Designing a nanobody against a Pol polyprotein from Elysia marginata

The target is a retrovirus-related Pol polyprotein from Elysia marginata, possibly just one domain of it. Its site combines a helix rich in arginine, strands bearing hydrophobic side chains, and neighboring loops.

Target sequence: MSSAAGPRNQQLFLTDSYSGRRFLVDTGAQVSAVPASRFDRRSGPNDNPLQAANGTTIATYGSRNVSLCFNGRTYTARLIVADIRQPLLGADFSGSIIYW

Starting nanobody: QVQLQESGGGSVQAGGSLRLSCVASGSIFSFYNFDWYRQAPGKQRELVAGISVDGNTLYGDFVKGRFTISRDNAKNTVYLQMDSLKPEDTAVYYCAAEHLWSSGDDPDYWGHGTQVTVSS

This is the structural model for those sequences.
């Protein structure tokens, strides 16, 4: 089978020029988050885990207010520090960028 | 792409001190966590110390308060102050960096290493 369009669920990434990290834009997520490091995990998870779509819980370790720069524009974001694999911009932030 | 260059290694008698430096270039220093690892001949590479972007530190159990990691963001430099050195500390010491918000704890970048030799 050939398809000019291919799969319809192409993922959107934006690169933060302050860190060089690619953030997945996921408007289905309620929050924006970043992977925890071993330093973040030192005190153990807090009591506010996130819920993944499949019903599993995701440990969290606090939040950070950071500056991000996408396409030359600077934004402030509150990022949850969590046991995830990649940085994520959720609905709490992506509404700000959608006007692009 | 981060480049890491260690210096400050050398030979010292047991009980002595050394200060290792690691100069980082090629990216934004303040978005990286940094580590010192060491590897003695015939042994696995092991974590000596780590320091986060916020200055939080971790140490390998064998350190027992003898070493102190620090960072100077203005100089793009990470330090390892090693006091009360023992012959068992003889190893090549590597500076390593991992990007803030990477998915694992494994370093993204490694220096070339600097030899530390502690004689009795």

Numbering runs sequentially along each chain, without an antibody scheme. All structures and outcomes here are computed predictions, and none is measured. Each variant is built on the best design so far, called the parent, and mutations are always in the binder.

At the start, the binder's Trp101, in CDR3, lies against the target's Ser19, Arg21, Phe23, Val34, Val66, Leu68 and Leu79. Acidic binder residues pair with the target's Arg38, Arg41 and Arg64, while CDR1 and CDR2 meet its Phe39.

Isoleucine in place of Ser103, in CDR3, shifts predicted binding unfavorably. Either side chain rests against the target's Arg85. The binder's His99 gains a hydrogen bond to target Arg21, but Trp101 loses touch with target Leu68, so the branched side chain may be nudging the loop out of position.

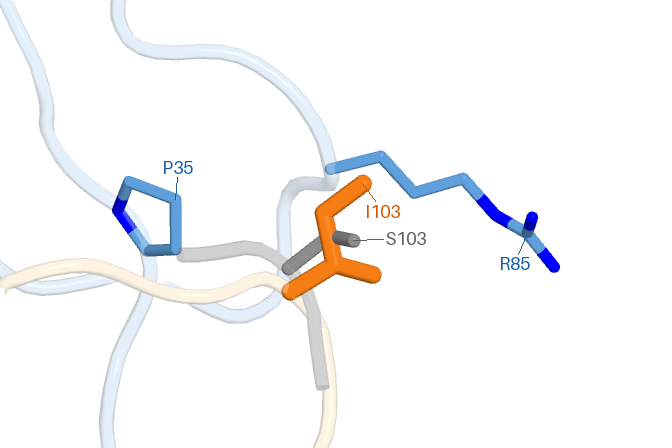
Isoleucine in place of Ser103 near target Pro35 and Arg85, with the old side chain gray, the new one orange and target residues blue. These views use one predicted model apiece and draw its polar contacts as dashes; the text follows the consensus of the predictions, so the two can differ.

Grafting tyrosine in place of Ile28 and aspartate in place of Gly50 onto the parent improves its predicted grip. In CDR1, Tyr28 reaches the target's Tyr18, Ser19 and Gly20, where isoleucine had no lasting contact. In CDR2, Asp50 turns a glancing approach into salt bridges with target Arg38 and Arg42 and packing against Phe39. Either change could be responsible, and both are carried forward.

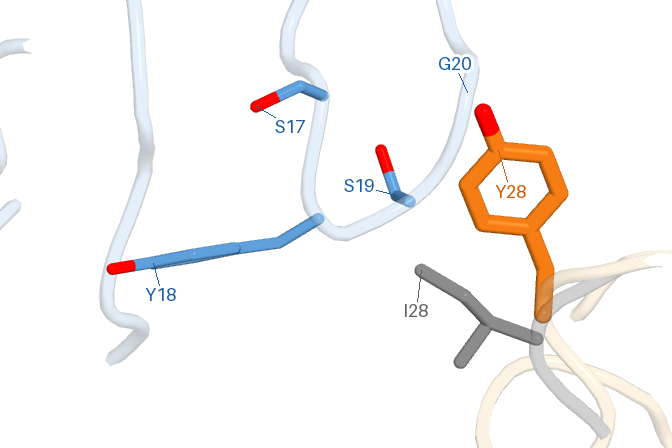
Tyrosine in place of Ile28, beside target Ser17, Tyr18, Ser19 and Gly20.

With tyrosine in place of Phe34 and lysine in place of Asp50, predicted binding is far weaker than the parent's. No reliable bound structure emerges. The binder's Phe34 only grazed target Phe39, so the likelier cause is the lysine, which brings positive charge to a position that paired with target Arg38 and Arg42.

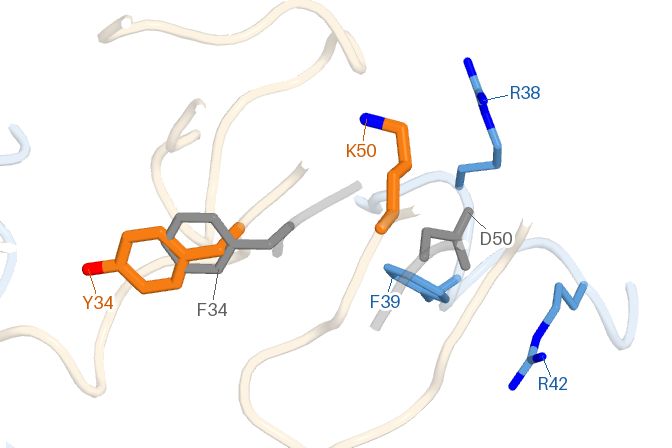
Lysine in place of Asp50 and tyrosine in place of Phe34, with target Arg38, Phe39 and Arg42.

Given tyrosine in place of both Phe31 and Trp101, asparagine in place of Asp50 and phenylalanine in place of Asp105, the binder is expected to bind much less tightly. Tyr31 keeps the old contacts, and Tyr101 keeps all but target Leu79. Neutral Asn50 gives up the salt bridges to target Arg38 and Arg42, and Phe105 merely lies against the Arg41 that aspartate paired with. Lost charge pairing is a plausible explanation.

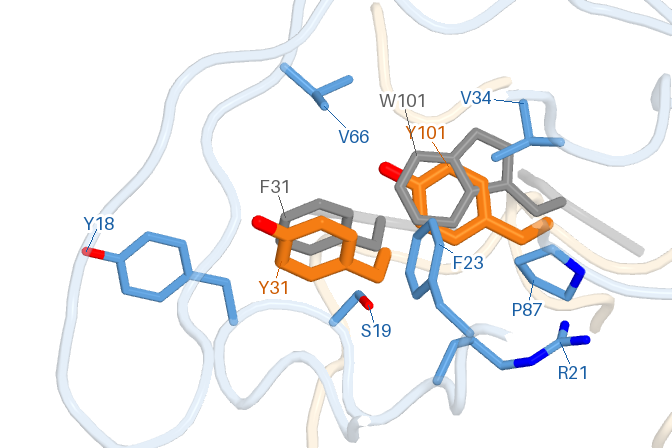
Tyrosine in place of Trp101 and Phe31, with target Tyr18, Ser19, Arg21, Phe23 and Val34.

Alanine in place of Ser103 is estimated not to change binding, and the parent stays. The residue now hydrogen-bonds to target Arg41 through its backbone, which alanine does equally well. Read alongside the isoleucine variant, this suggests that small size matters more here than the hydroxyl.

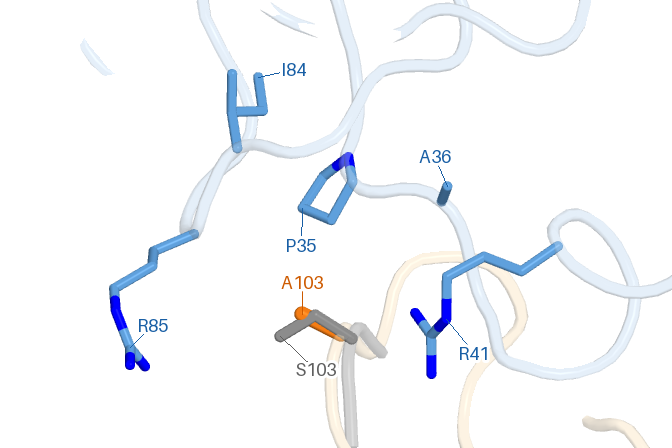
Alanine in place of Ser103, near target Pro35, Arg41 and Arg85.

The variant with isoleucine in place of Leu100, in CDR3, has stronger predicted binding and becomes the parent. Both isomers only brush the target's Pro35, Ser37 and Asp40, and a faint contact with Arg64 disappears. The binder's Glu98 newly meets target Phe39. Branching nearer the backbone may steady the loop, but the contacts do not really explain the gain.

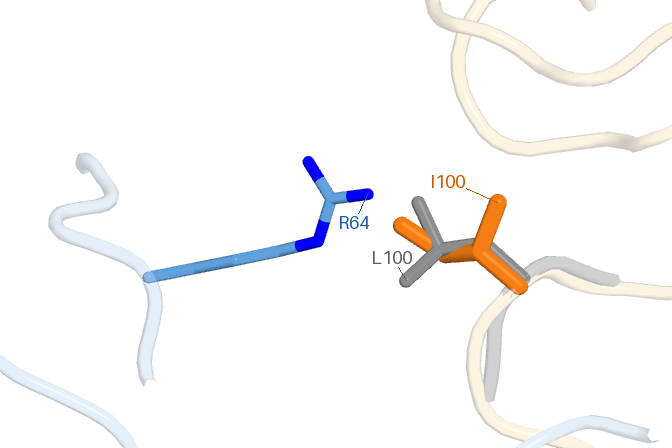
Isoleucine in place of Leu100, with target Arg64.

Placing glutamate in place of Phe31, asparagine in place of Asp50, methionine in place of Ile51 and phenylalanine in place of Trp101 in the parent shifts predicted binding sharply for the worse. The complex cannot be modelled with confidence. The mutations remove the ring that met target Tyr18, neutralize the partner of Arg38 and Arg42, and shrink the ring against Phe23 and Val34. Any of these could contribute.

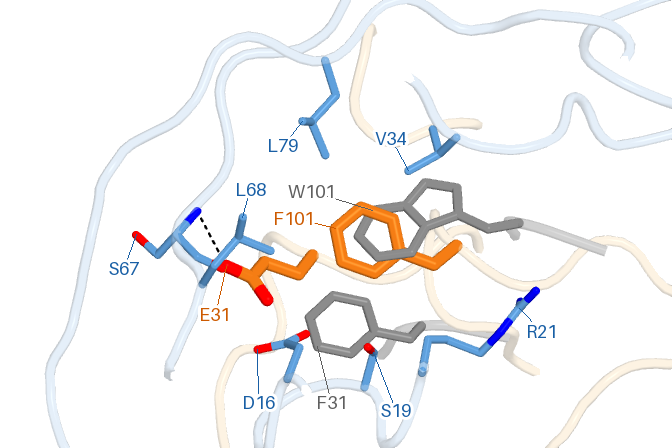
Phenylalanine in place of Trp101 and glutamate in place of Phe31, with target Ser19, Arg21, Val34 and Leu79.

Introducing serine in place of Gly104, in CDR3, leaves the predicted grip about the same, and the glycine stays. Its backbone hydrogen bond to target Arg41 gives way to slight contact with Arg38 and Arg41, so that bond appears dispensable.

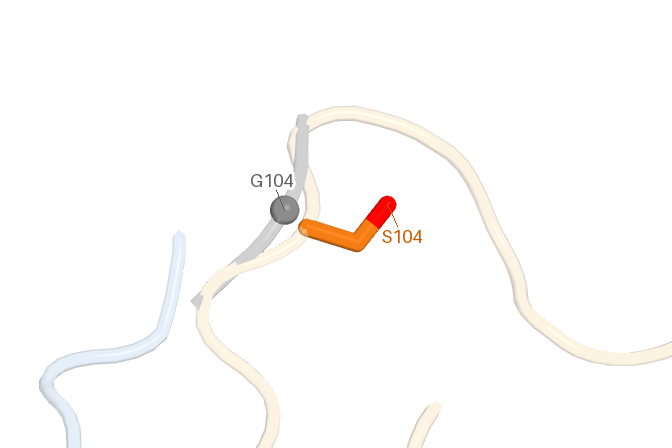
Serine in place of Gly104, with no target residue close enough to be drawn.

Isoleucine in place of Tyr28, a return to the starting residue, is roughly equivalent to the parent in predicted binding. It keeps contact with target Tyr18 but not Ser19 or Gly20. The tyrosine is retained, yet its extra reach seems to count for little, which points to Asp50 as the likelier source of their joint gain.

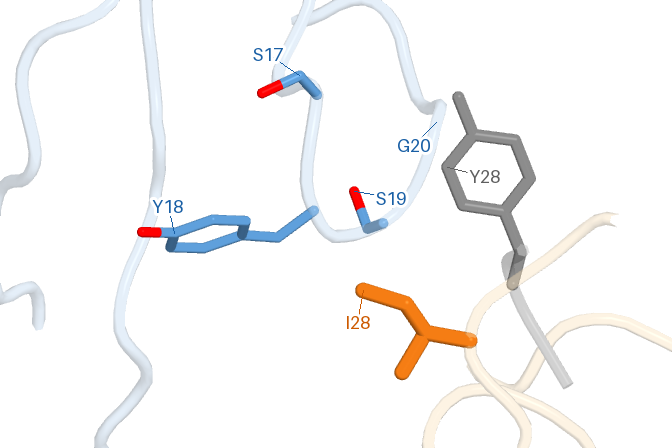
Isoleucine in place of Tyr28, beside target Ser17, Tyr18, Ser19 and Gly20.

With threonine in place of Tyr28, glycine in place of Asp50, alanine in place of Leu58 and tyrosine in place of Ile100, the binder is predicted to bind far less tightly. No dependable bound arrangement is found. Binder Asp50 and Leu58 both engaged target Arg42, so trimming them may leave the helix poorly held. The bulky Tyr100 could also be hard to accommodate.

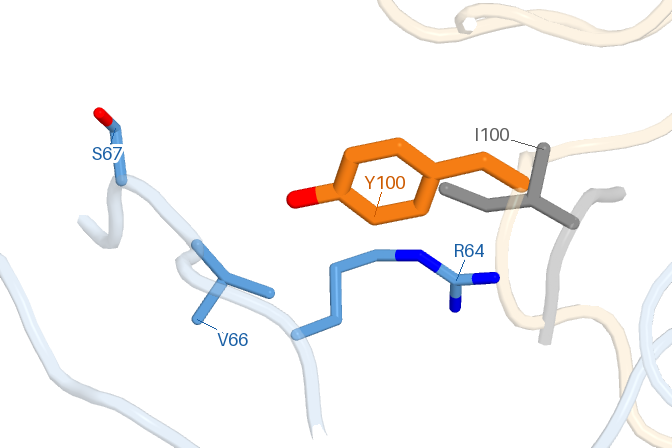
Tyrosine in place of Ile100, with target Arg64, Val66 and Ser67.

Valine in place of Phe31 and tryptophan in place of Phe34, both in CDR1, are estimated to diminish binding. Phe31 lay against the target's Tyr18 and Ser19, which the shorter valine scarcely reaches. Trp34 skims target Phe39 just as phenylalanine did. The visible loss is at position 31, though the larger ring at 34 might also strain the nanobody.

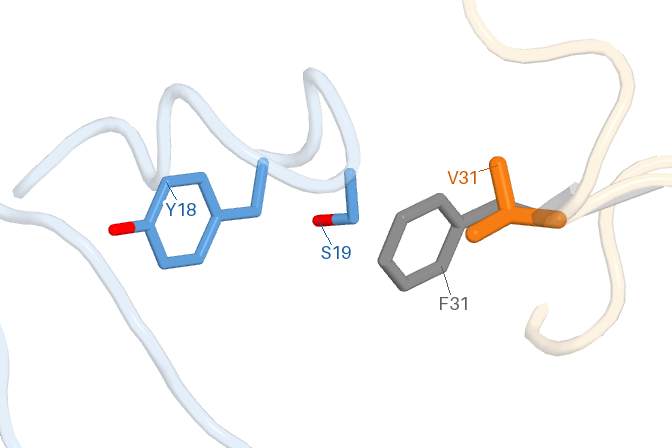
Valine in place of Phe31, with target Tyr18 and Ser19.

For the variant with aspartate in place of Asn33 and valine in place of Ser52, predicted binding is much weaker than the parent's. Val52 still meets target Phe39, but Asp33 leaves that ring and only grazes Ser37. The binder's Asp50 also loses its salt bridge to target Arg38. A new negative charge may be unwelcome so near the aromatic ring, although the valine could share the blame.

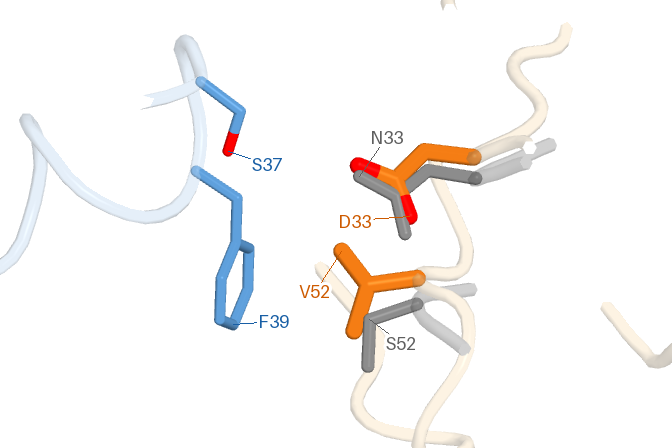
Aspartate in place of Asn33 and valine in place of Ser52, with target Ser37 and Phe39.

Asparagine in place of Ser52, tyrosine in place of Trp101, tryptophan in place of Gly104 and glycine in place of Pro107 together shift predicted binding favorably, giving a new parent. The nanobody settles into a different position. Trp104 trades glycine's bond to target Arg41 for packing along Asp83, Ile84 and Arg85, with hydrogen bonds to the backbone of Ile84 and Arg85. Tyr101 covers the same patch as tryptophan without the backbone bond to target Arg21, Asn52 stays on Phe39, and position 107 remains out of steady contact.

Elsewhere, binder Tyr32 and Asn33 gain hydrogen bonds to target Arg21 and Ser37 respectively, and framework Leu47 reaches target Arg42, while Asp50 lets go of target Arg38. The new surface under Trp104 is an attractive explanation, but no variant isolates it.

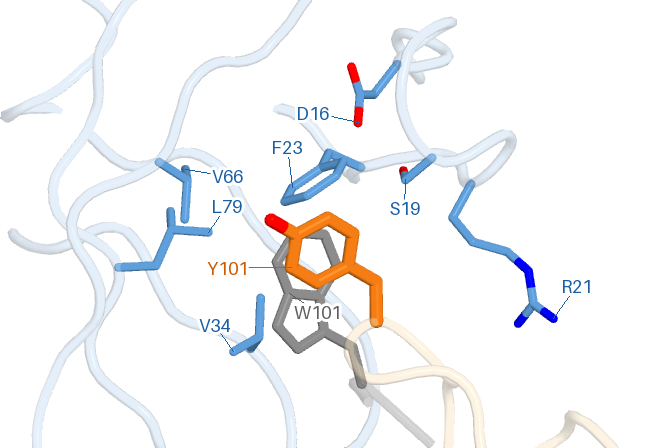
Tyrosine in place of Trp101, with target Ser19, Arg21, Phe23, Val34 and Leu79.

Grafting on glutamine in place of Asp35 and asparagine in place of Tyr109 leaves the predicted grip essentially unchanged, and neither is kept. Gln35 loses the salt bridge to target Arg38, and position 109 gives up a marginal contact with Arg21. The binder's Asp108 also pairs with target Arg38 in the parent, which may make Asp35 expendable.

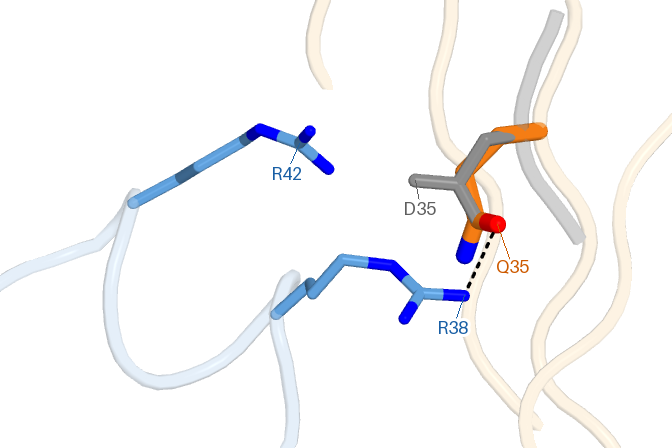
Glutamine in place of Asp35, with target Arg38 and Arg42.

Histidine in place of Leu58, in CDR2, is about equal to the parent in predicted binding, so leucine remains. Both lie against target Phe39 and Arg42, suggesting that a moderately sized side chain can serve here even if it is polar.

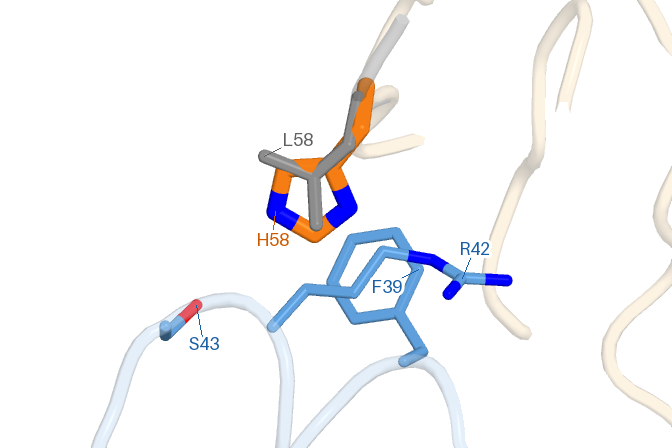
Histidine in place of Leu58, with target Phe39, Arg42 and Ser43.

With leucine in place of Tyr28, glutamine in place of Asp54, serine in place of His99 and tyrosine in place of Ser103, the binder is expected to bind far less tightly. There is no trustworthy structure to inspect. In the parent, Asp54 pairs with target Arg64, while His99 hydrogen-bonds to the backbone of target Ser19 and lies against Arg21. Losing these could be costly, as could bulk at position 103 beside target Gln86.

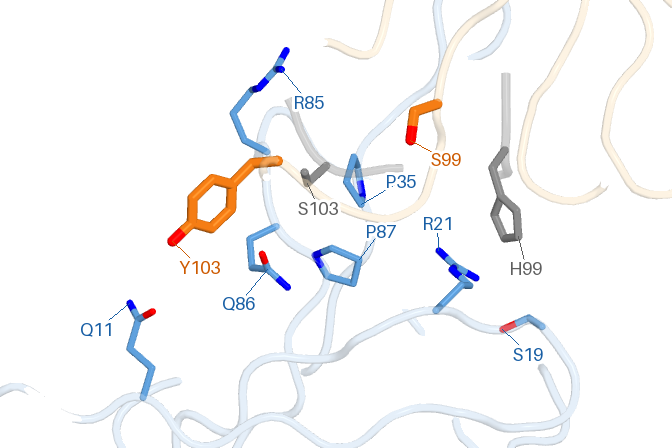
Tyrosine in place of Ser103 and serine in place of His99, with target Ser19, Arg21, Arg85 and Gln86.

Isoleucine in place of Asn52 and arginine in place of Asp106 are estimated to diminish binding greatly. Ile52 still touches target Phe39, but in CDR3 a salt bridge to target Arg21 becomes a close encounter of positive charges. The binder's Asp54 also loses target Arg64. Repulsion is the natural suspect, though position 52 has now carried a branched hydrophobic residue in two much weaker predictions.

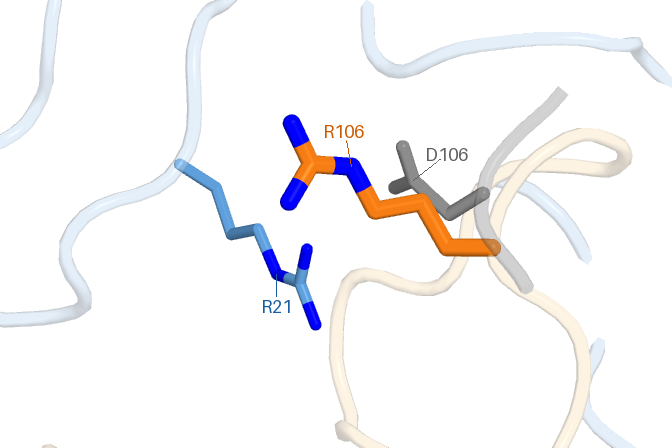
Arginine in place of Asp106, with target Arg21.

The variant with glutamate in place of Asp105 has predicted binding on par with the parent's and is not adopted. Aspartate forms a salt bridge with target Arg85, whereas the longer glutamate hardly touches it. That pairing apparently contributes little.

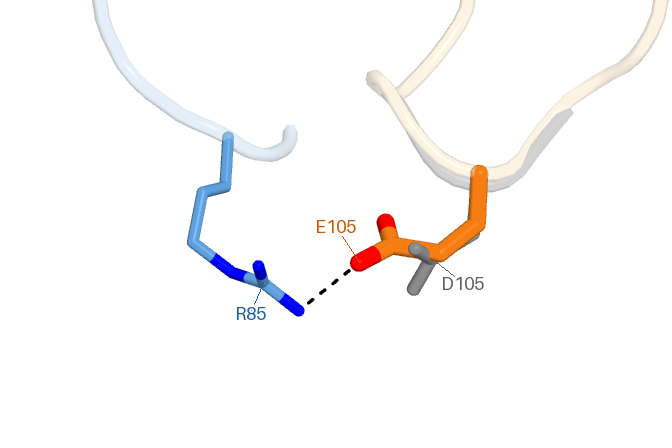
Glutamate in place of Asp105, with target Arg85.

The best design overall carries Tyr28, Asp50, Asn52, Ile100, Tyr101, Trp104 and Gly107. It is predicted to bind far better than the starting nanobody, through a confidently modelled interface.

Final nanobody: QVQLQESGGGSVQAGGSLRLSCVASGSYFSFYNFDWYRQAPGKQRELVADINVDGNTLYGDFVKGRFTISRDNAKNTVYLQMDSLKPEDTAVYYCAAEHIYSSWDDGDYWGHGTQVTVSS

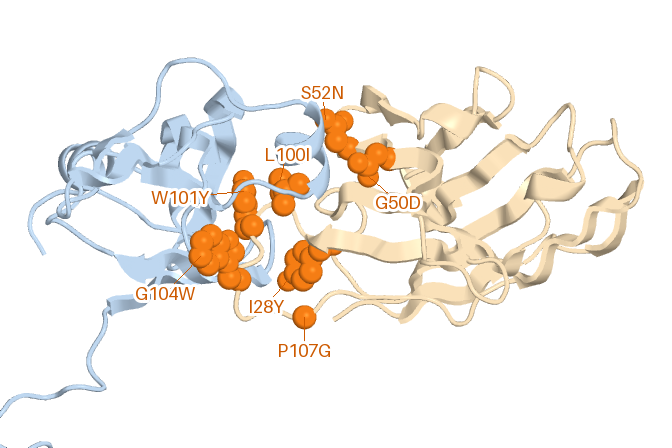
The whole final complex, with the target pale blue, the binder pale orange and side chains that differ from the start as orange spheres.

The predictions favor a binder that offers acidic side chains to this target's arginines and aromatic rings to the surfaces around them. Aspartate at binder position 50, facing target Arg42, has the most support: every variant replacing it fares far worse, although always with other mutations present. Asp54 and Asp106, opposite target Arg64 and Arg21, also look worth keeping, while the salt bridges from Asp35 and Asp105 appear optional.

For packing, the predictions favor phenylalanine at binder position 31 against target Tyr18, tyrosine or tryptophan at 101 over target Phe23 and Val34, and, in the final combination, tryptophan at 104 along the target's Asp83 to Arg85. They also favor keeping His99, isoleucine over leucine at 100, a small residue at 103, and neutral polar residues at 33 and 52 near target Ser37 and Phe39. Binder positions 28 and 58 allow some choice. The changes to avoid, on this computed evidence, are positive charge facing the target's arginines, bulk at 103 and, less certainly, a short side chain at 31 or a branched hydrophobic one at 52.